The target is a HEAT repeat domain-containing protein from Psychrosphaera haliotis, or possibly one domain of it: MNDFMRTPDSSEIIRQPKIELDSETKNHLLSLTSANNSSMRSLAVRNLQFYPEHLDVLLALIKTESEEVVINEVRNSLLALHKIDSMKDVIEHELQKLADKYSDDADITRFCGELLNNINN

The starting binder is a nanobody, numbered here sequentially along its chain: QVQLVESGGGLVQAGGSLRLSCAASGYPIRLYDIGWYRQAPGKERELVAGIRAIGGSTYYADSVKGRFTISRDNAKNTVYLQMNSLKPEDTAVYYCAATYIFDPGRLYWGQGTQVTVSS

The site has two parts. Loops near the target's N-terminus present Asn2, Phe4 and Met5, which meet the nanobody's framework and CDRs. A helical surface, including Glu24, Thr25, His28, Leu29, Leu43 and Asn47, faces CDR1 and CDR3, with the target's loop residues Ile19 and Leu21 alongside.

All structures and binding effects here are inferred by computation, not observed in experiments. Each variant mutates the nanobody and is compared with the parent sequence, the best design up to that point.

## Variant 1: S57H and F102V

Ser57 in CDR2 only grazes the target's Phe4. Phe102 in CDR3 nestles among the target's Leu21, Thr25, Leu29 and Asn47, and its backbone hydrogen-bonds to Asn47. The pair is predicted to diminish binding sharply, and the parent stays. No reliable pose emerges. Valine may be too small for this largely nonpolar patch, though the histidine could also be responsible.

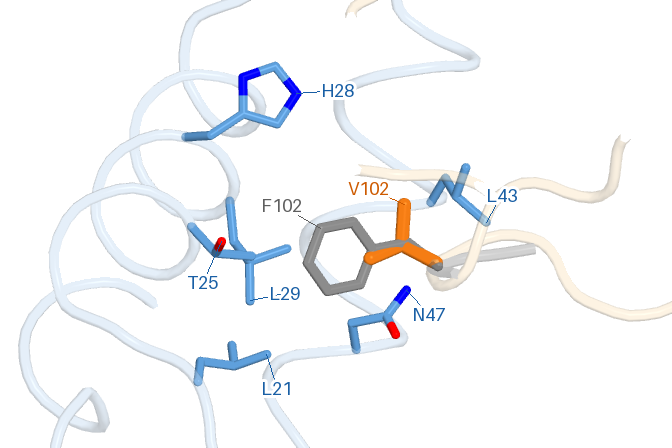
F102V overlaid on the parent's pose near target Leu21, Thr25, Leu29 and Asn47, with the old side chain gray, the new one orange and target residues blue. In every panel, a dashed line is a polar contact in that particular model; some don't hold up in repeat predictions, and the text doesn't count them.

## Variant 2: G56S

Gly56 in CDR2 makes no lasting contact with the target. Predicted binding is essentially unchanged with serine, so glycine is kept. The serine finds no steady partner either, which probably explains the indifference.

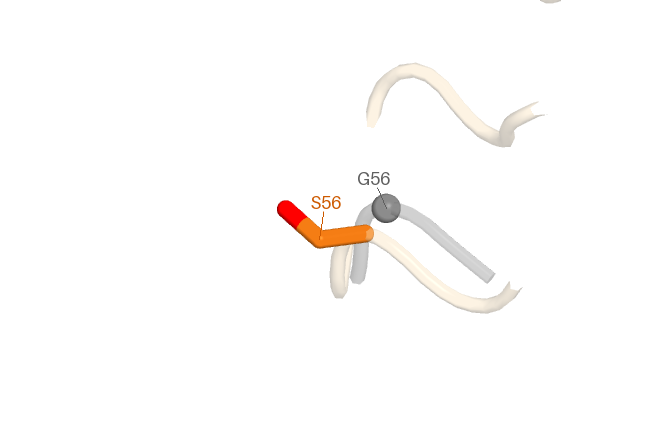
G56S, with no target residue close enough to draw.

## Variant 3: I54Q and T99R

Ile54 in CDR2 rests against the target's Ile19, while Thr99 in CDR3 hydrogen-bonds to the backbone of the target's Met5. Together the mutations are predicted to boost binding, and this becomes the parent sequence.

Gln54 still touches Ile19, reaches Leu21 and Thr25, and hydrogen-bonds to Thr25 and the Asp22 backbone. Arg99 lies along Met5 and bonds to the Phe4 backbone, while the nanobody's Leu107 leaves Met5. Long side chains with polar tips seem to suit these accessible backbone groups, but the credit cannot be divided.

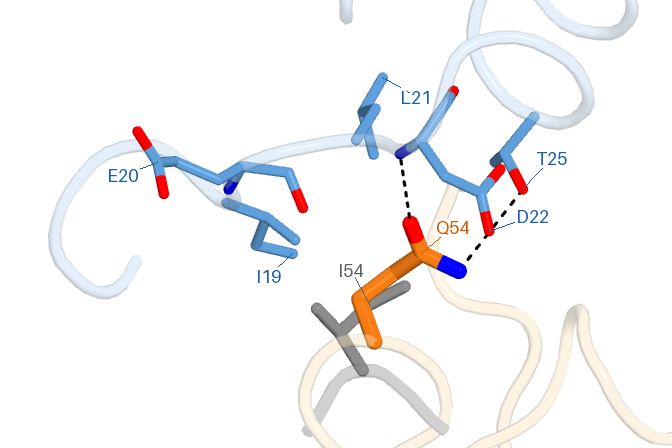
I54Q beside target Ile19, Leu21, Asp22 and Thr25.

## Variant 4: Y100F

Tyr100 in CDR3 leans on the target's Leu43 and hydrogen-bonds to its His28. Removing the hydroxyl is predicted to boost binding, so Phe100 joins the parent sequence. The ring stays against Leu43, and the nanobody's Tyr27 now bonds to His28. A plain ring may suit this nonpolar spot better, especially when another residue can satisfy the histidine.

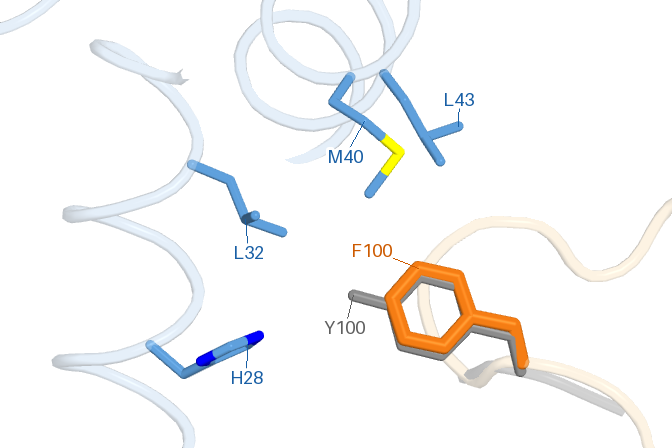
Y100F near target His28, Leu32, Met40 and Leu43.

## Variant 5: L31Y and I51V

Leu31 in CDR1 touches the target's Thr25 and His28, and Ile51 in CDR2 just brushes its Phe4. This combination is predicted to boost binding, and both mutations carry forward.

Tyr31 covers the same helical surface and extends to Glu24, with which it forms a hydrogen bond, although the nanobody's Arg30 loses its bond to Thr25. Val51 remains marginal. The tyrosine's added reach is the likelier explanation, but it is not tested alone.

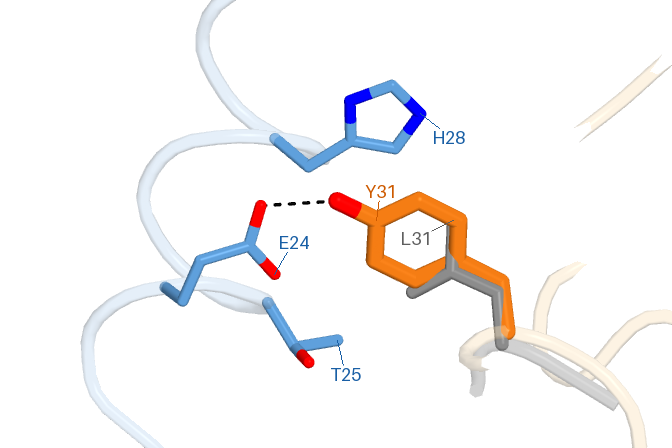
L31Y beside target Glu24, Thr25 and His28.

## Variant 6: A98W and G105L

Both positions lie at the fringe of CDR3's contacts, with Ala98 skimming the target's Met5 and Gly105 its Thr7, Pro8 and Ile13. Enlarging them is predicted to diminish binding, and neither change is kept. Leu105 reaches Pro8, but Trp98 has no stable target contact, and the nanobody's Leu107 slips off Thr7. The extra bulk may distort the loop.

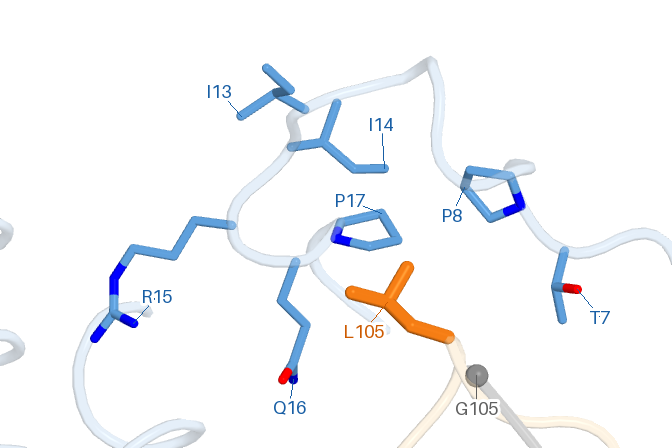
G105L near target Thr7, Pro8, Ile13 and Gln16.

## Variant 7: F102K and L107T

In CDR3, Phe102 occupies the patch around the target's Leu21 and Leu29, and Leu107 now touches the target's Thr7. The variant is predicted to diminish binding severely and is dropped. The complex cannot be modelled with confidence. Placing a charge among leucines is probably costly, though losing Leu107 may contribute.

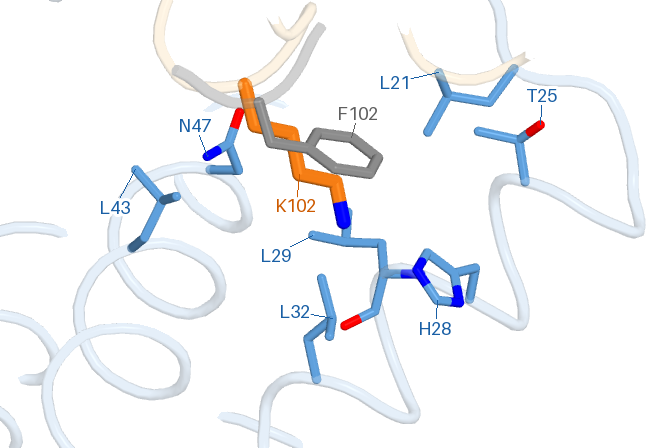
F102K overlaid on the parent's pose, among target Leu21, Leu29, Leu32 and Asn47.

## Variant 8: R30H

Arg30 in CDR1 lies against the target's Glu24 and forms a salt bridge with it. Histidine here is predicted to diminish binding, so arginine stays. His30 hardly reaches Glu24. Being shorter and mostly uncharged, it presumably cannot replace the ion pair.

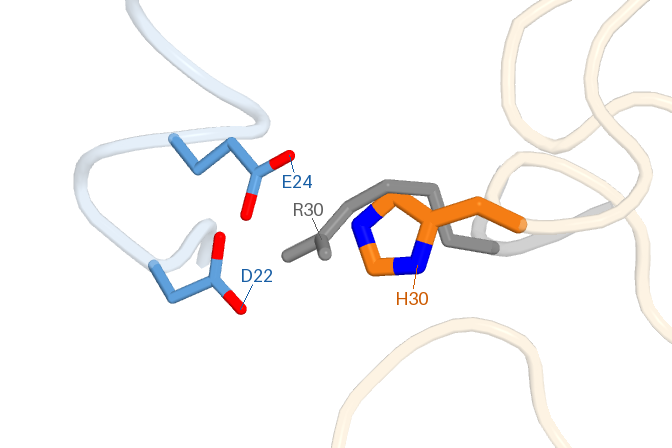
R30H near target Asp22 and Glu24.

## Variant 9: D33P and G50A

Asp33 in CDR1 contacts the target's Met5, and Gly50 in CDR2 lightly touches its Phe4. These mutations are predicted to diminish binding greatly, leaving the parent in place. Both new residues press against Phe4, while the nanobody's Arg52 loses its bond to that residue's backbone and Gln54 leaves the target's Ile19 and Leu21. Crowding around Phe4 may shift the fit, or proline may strain the nanobody's backbone.

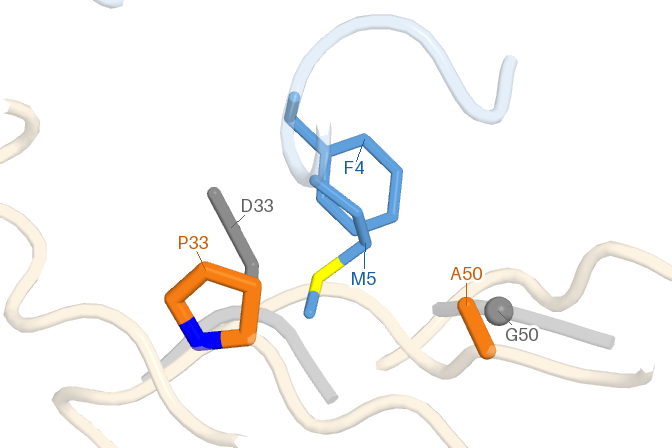
D33P and G50A beside target Phe4 and Met5.

## Variant 10: R99F

In the parent, Arg99 lies along the target's Met5 and hydrogen-bonds to the backbone at Phe4 and Arg6. The swap is predicted to diminish binding and is not adopted. Phe99 keeps the Met5 contact but has no side-chain donor, suggesting that bonding to the target's backbone matters here beyond bulk alone.

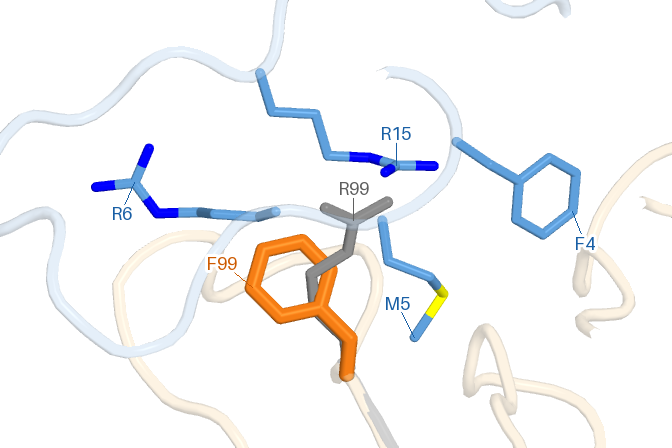
R99F near target Phe4, Met5 and Arg6.

## Variant 11: F100V

Phe100 rests its ring on the target's Leu43. Valine is predicted to diminish binding substantially, so the parent is retained. Val100 makes no steady contact, and the nanobody's Phe102 shifts from the target's Leu21 toward His28. The ring may both reach Leu43 and help position the rest of CDR3.

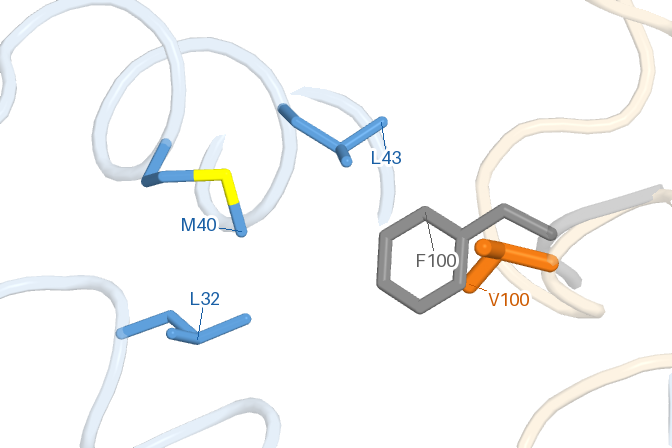
F100V near target Leu32, Met40 and Leu43.

## Variant 12: Q54K and F102L

Gln54 touches the target's Ile19 and Leu21 and bonds to Asp22 and Thr25, while Phe102 also meets Leu21 and Thr25 from CDR3. Changing both is predicted to diminish binding strongly, and the variant is set aside.

Lys54 touches only the target's Glu20, without glutamine's hydrogen bonds. Leu102 keeps most of the ring's contacts but misses Thr25. Both positions therefore let go of Thr25, and either could account for the drop.

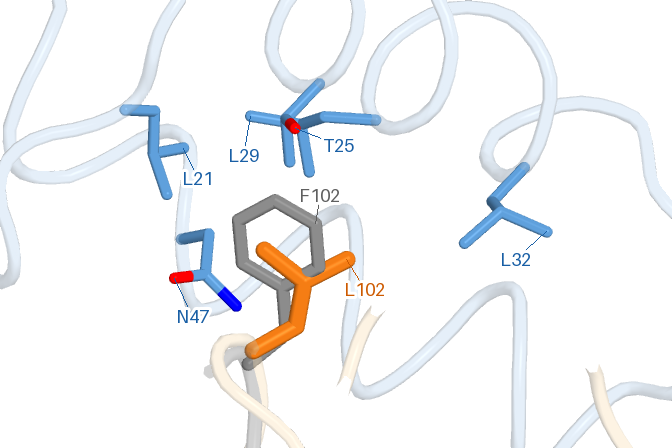
F102L among target Leu21, Thr25, Leu29, Leu32 and Asn47.

## Variant 13: Y31W and F102I

Tyr31 spans the target's Glu24, Thr25 and His28, bonding to Glu24, and Phe102 covers the neighboring leucine patch. The two mutations are predicted to diminish binding, so the parent stands. Trp31 moves its hydrogen bond to His28. Ile102 gains the target's Leu43 but loses Thr25. With so much contact preserved, the cause is unclear.

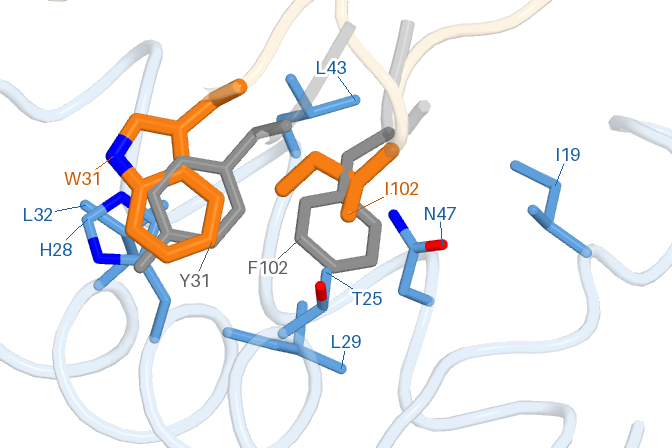
F102I and Y31W near target Thr25, His28, Leu29, Leu43 and Asn47.

## Variant 14: R52D and R106E

Arg52 in CDR2 lies against the target's Phe4 and bonds to its backbone, whereas Arg106 in CDR3 only skirts the target's Thr7. Reversing both charges is predicted to diminish binding, and the arginines stay. Asp52 scarcely meets Phe4, and Glu106 remains peripheral. Position 52 is the likelier cause, since aspartate lacks arginine's length and hydrogen-bond donors.

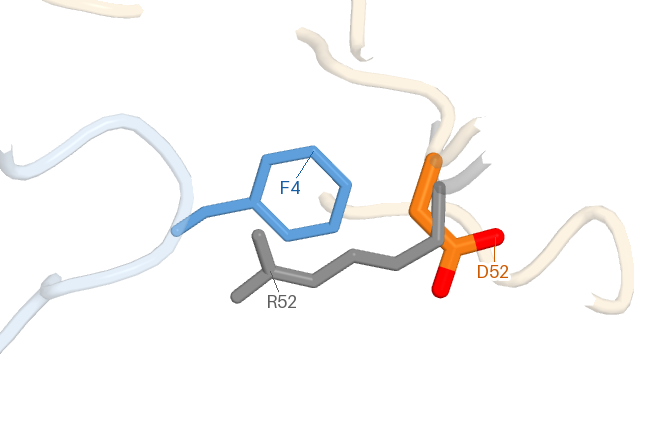
R52D beside target Phe4.

## Variant 15: F100S

This mutation puts a small polar residue where Phe100 meets the target's Leu43. It is predicted to diminish binding and is discarded. Like valine, serine loses Leu43, and the nanobody's Phe102 again drifts off the target's Leu21, which supports the need for a ring. The contacts do not explain why serine fares less badly than valine.

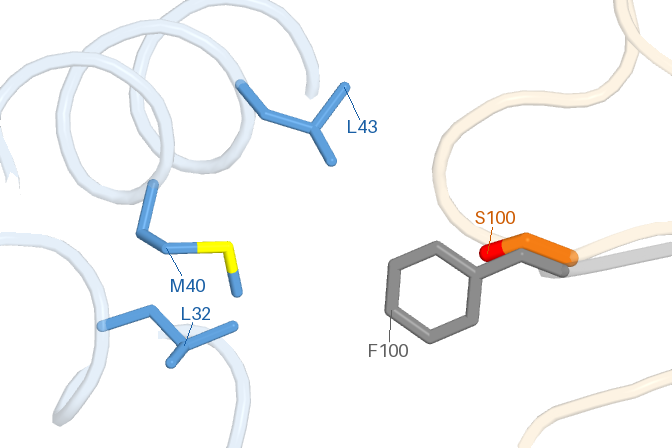
F100S near target Leu32, Met40 and Leu43.

## Variant 16: R106Q

Arg106 has only a glancing contact with the target's Thr7. Glutamine leaves predicted binding about the same, and the parent is kept. Gln106 is equally peripheral, so the positive charge seems dispensable. This also points toward R52D in variant 14, though glutamate at 106 is not tested alone.

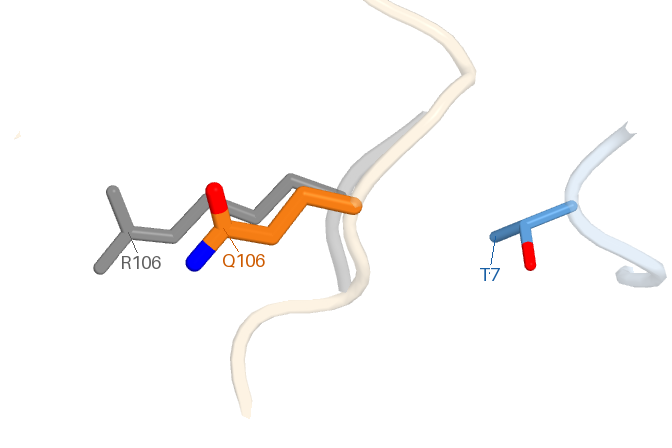
R106Q beside target Thr7.

## Variant 17: F102Q and D103V

Phe102 sits against the target's Leu21, Thr25, Leu29 and Asn47, and its neighbor Asp103 touches the target's Leu43. The pair is predicted to diminish binding drastically and is not retained. No dependable pose results. A polar amide probably suits the leucine patch poorly, and valine might also alter the loop's shape.

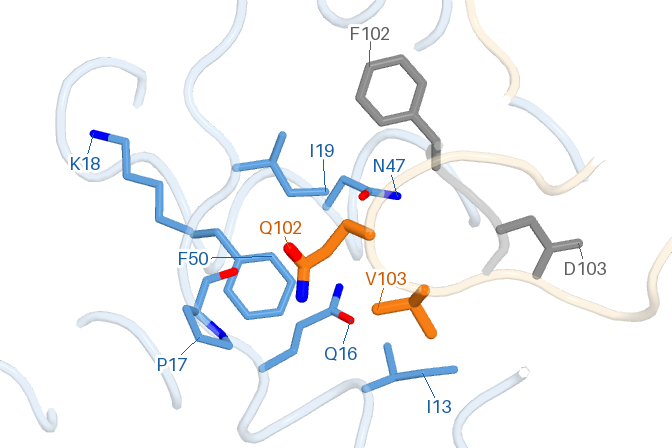
F102Q and D103V overlaid on the parent's pose, near target Gln16, Ile19, Asn47 and Phe50.

## Variant 18: R52I and Q54H

In CDR2, Arg52 bonds to the target's Phe4 backbone, and Gln54 to its Thr25 and Asp22 backbone. Replacing them is predicted to diminish binding, so the parent holds. Ile52 still touches Phe4 but cannot donate the hydrogen bond. His54 contacts the target's Leu21 and Asp22 and bonds to the Glu20 backbone, giving up Thr25. The new bond apparently does not make up for those lost.

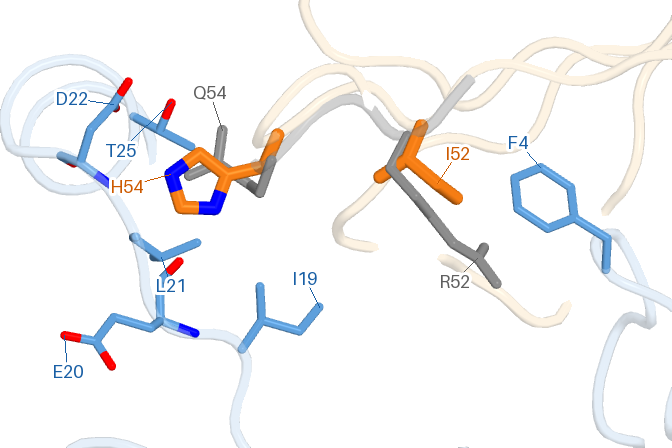
Q54H and R52I near target Phe4, Glu20, Leu21, Asp22 and Thr25.

## Variant 19: D33K and P104D

Asp33 in CDR1 touches the target's Met5, and Pro104 in CDR3 rests on its Pro8. The variant is predicted to diminish binding heavily and is not kept.

Lys33 forms a salt bridge with the target's Asp9 and hydrogen-bonds to Gln16 and the backbone at Phe4 and Thr7. However, the nanobody's Arg52 and Arg99 lose their bonds to the target's backbone, and Asp104 leaves Pro8. Lysine may displace the arginines, and removing proline may loosen CDR3. New contacts need not add up to a better interface.

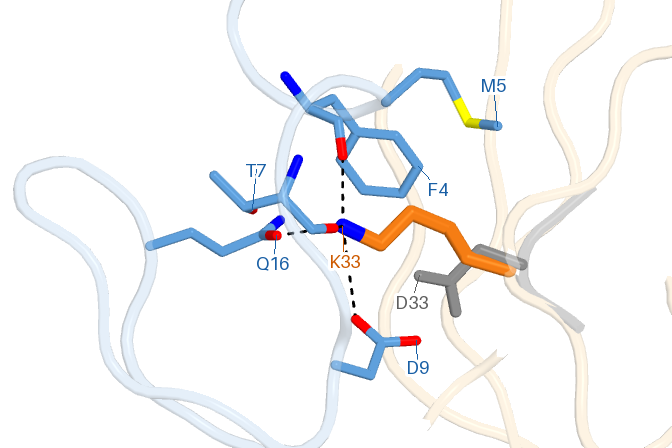
D33K among target Phe4, Met5, Thr7, Asp9 and Gln16.

## What this target wants

The best design is variant 5, which carries L31Y, I51V, I54Q, T99R and Y100F. It is predicted to bind far better than the starting nanobody, with a confidently modelled interface.

Its sequence is: QVQLVESGGGLVQAGGSLRLSCAASGYPIRYYDIGWYRQAPGKERELVAGVRAQGGSTYYADSVKGRFTISRDNAKNTVYLQMNSLKPEDTAVYYCAARFIFDPGRLYWGQGTQVTVSS

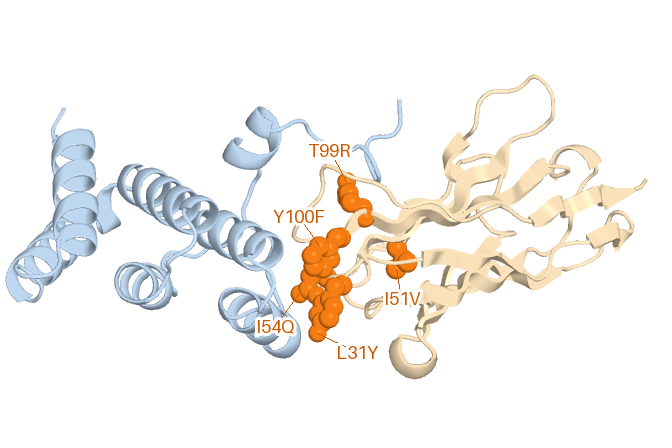
The final complex, with the target pale blue, the binder pale orange and side chains that differ from the start as orange spheres.

On the target's nonpolar helical surface, the predictions favor aromatic rings: Phe100 against Leu43, and Phe102 against Leu21 and Leu29. Every variant replacing Phe102 fares worse, although each also carries a second mutation. At the polar edge, they favor Arg30 and Tyr31 facing the target's Glu24, and Gln54 bonding to its Asp22 backbone and Thr25. Along the target's N-terminal loop, they favor long hydrogen-bond donors, Arg52 and Arg99, that reach the backbone around Phe4 and Met5.

The modelled results argue against small residues at nanobody position 100, small or polar ones at 102, losing the salt bridge from Arg30, and changes at 33 or 50 that may crowd the target's Phe4. Positions 56 and 106 tolerate the mild substitutions tried, with no predicted gain.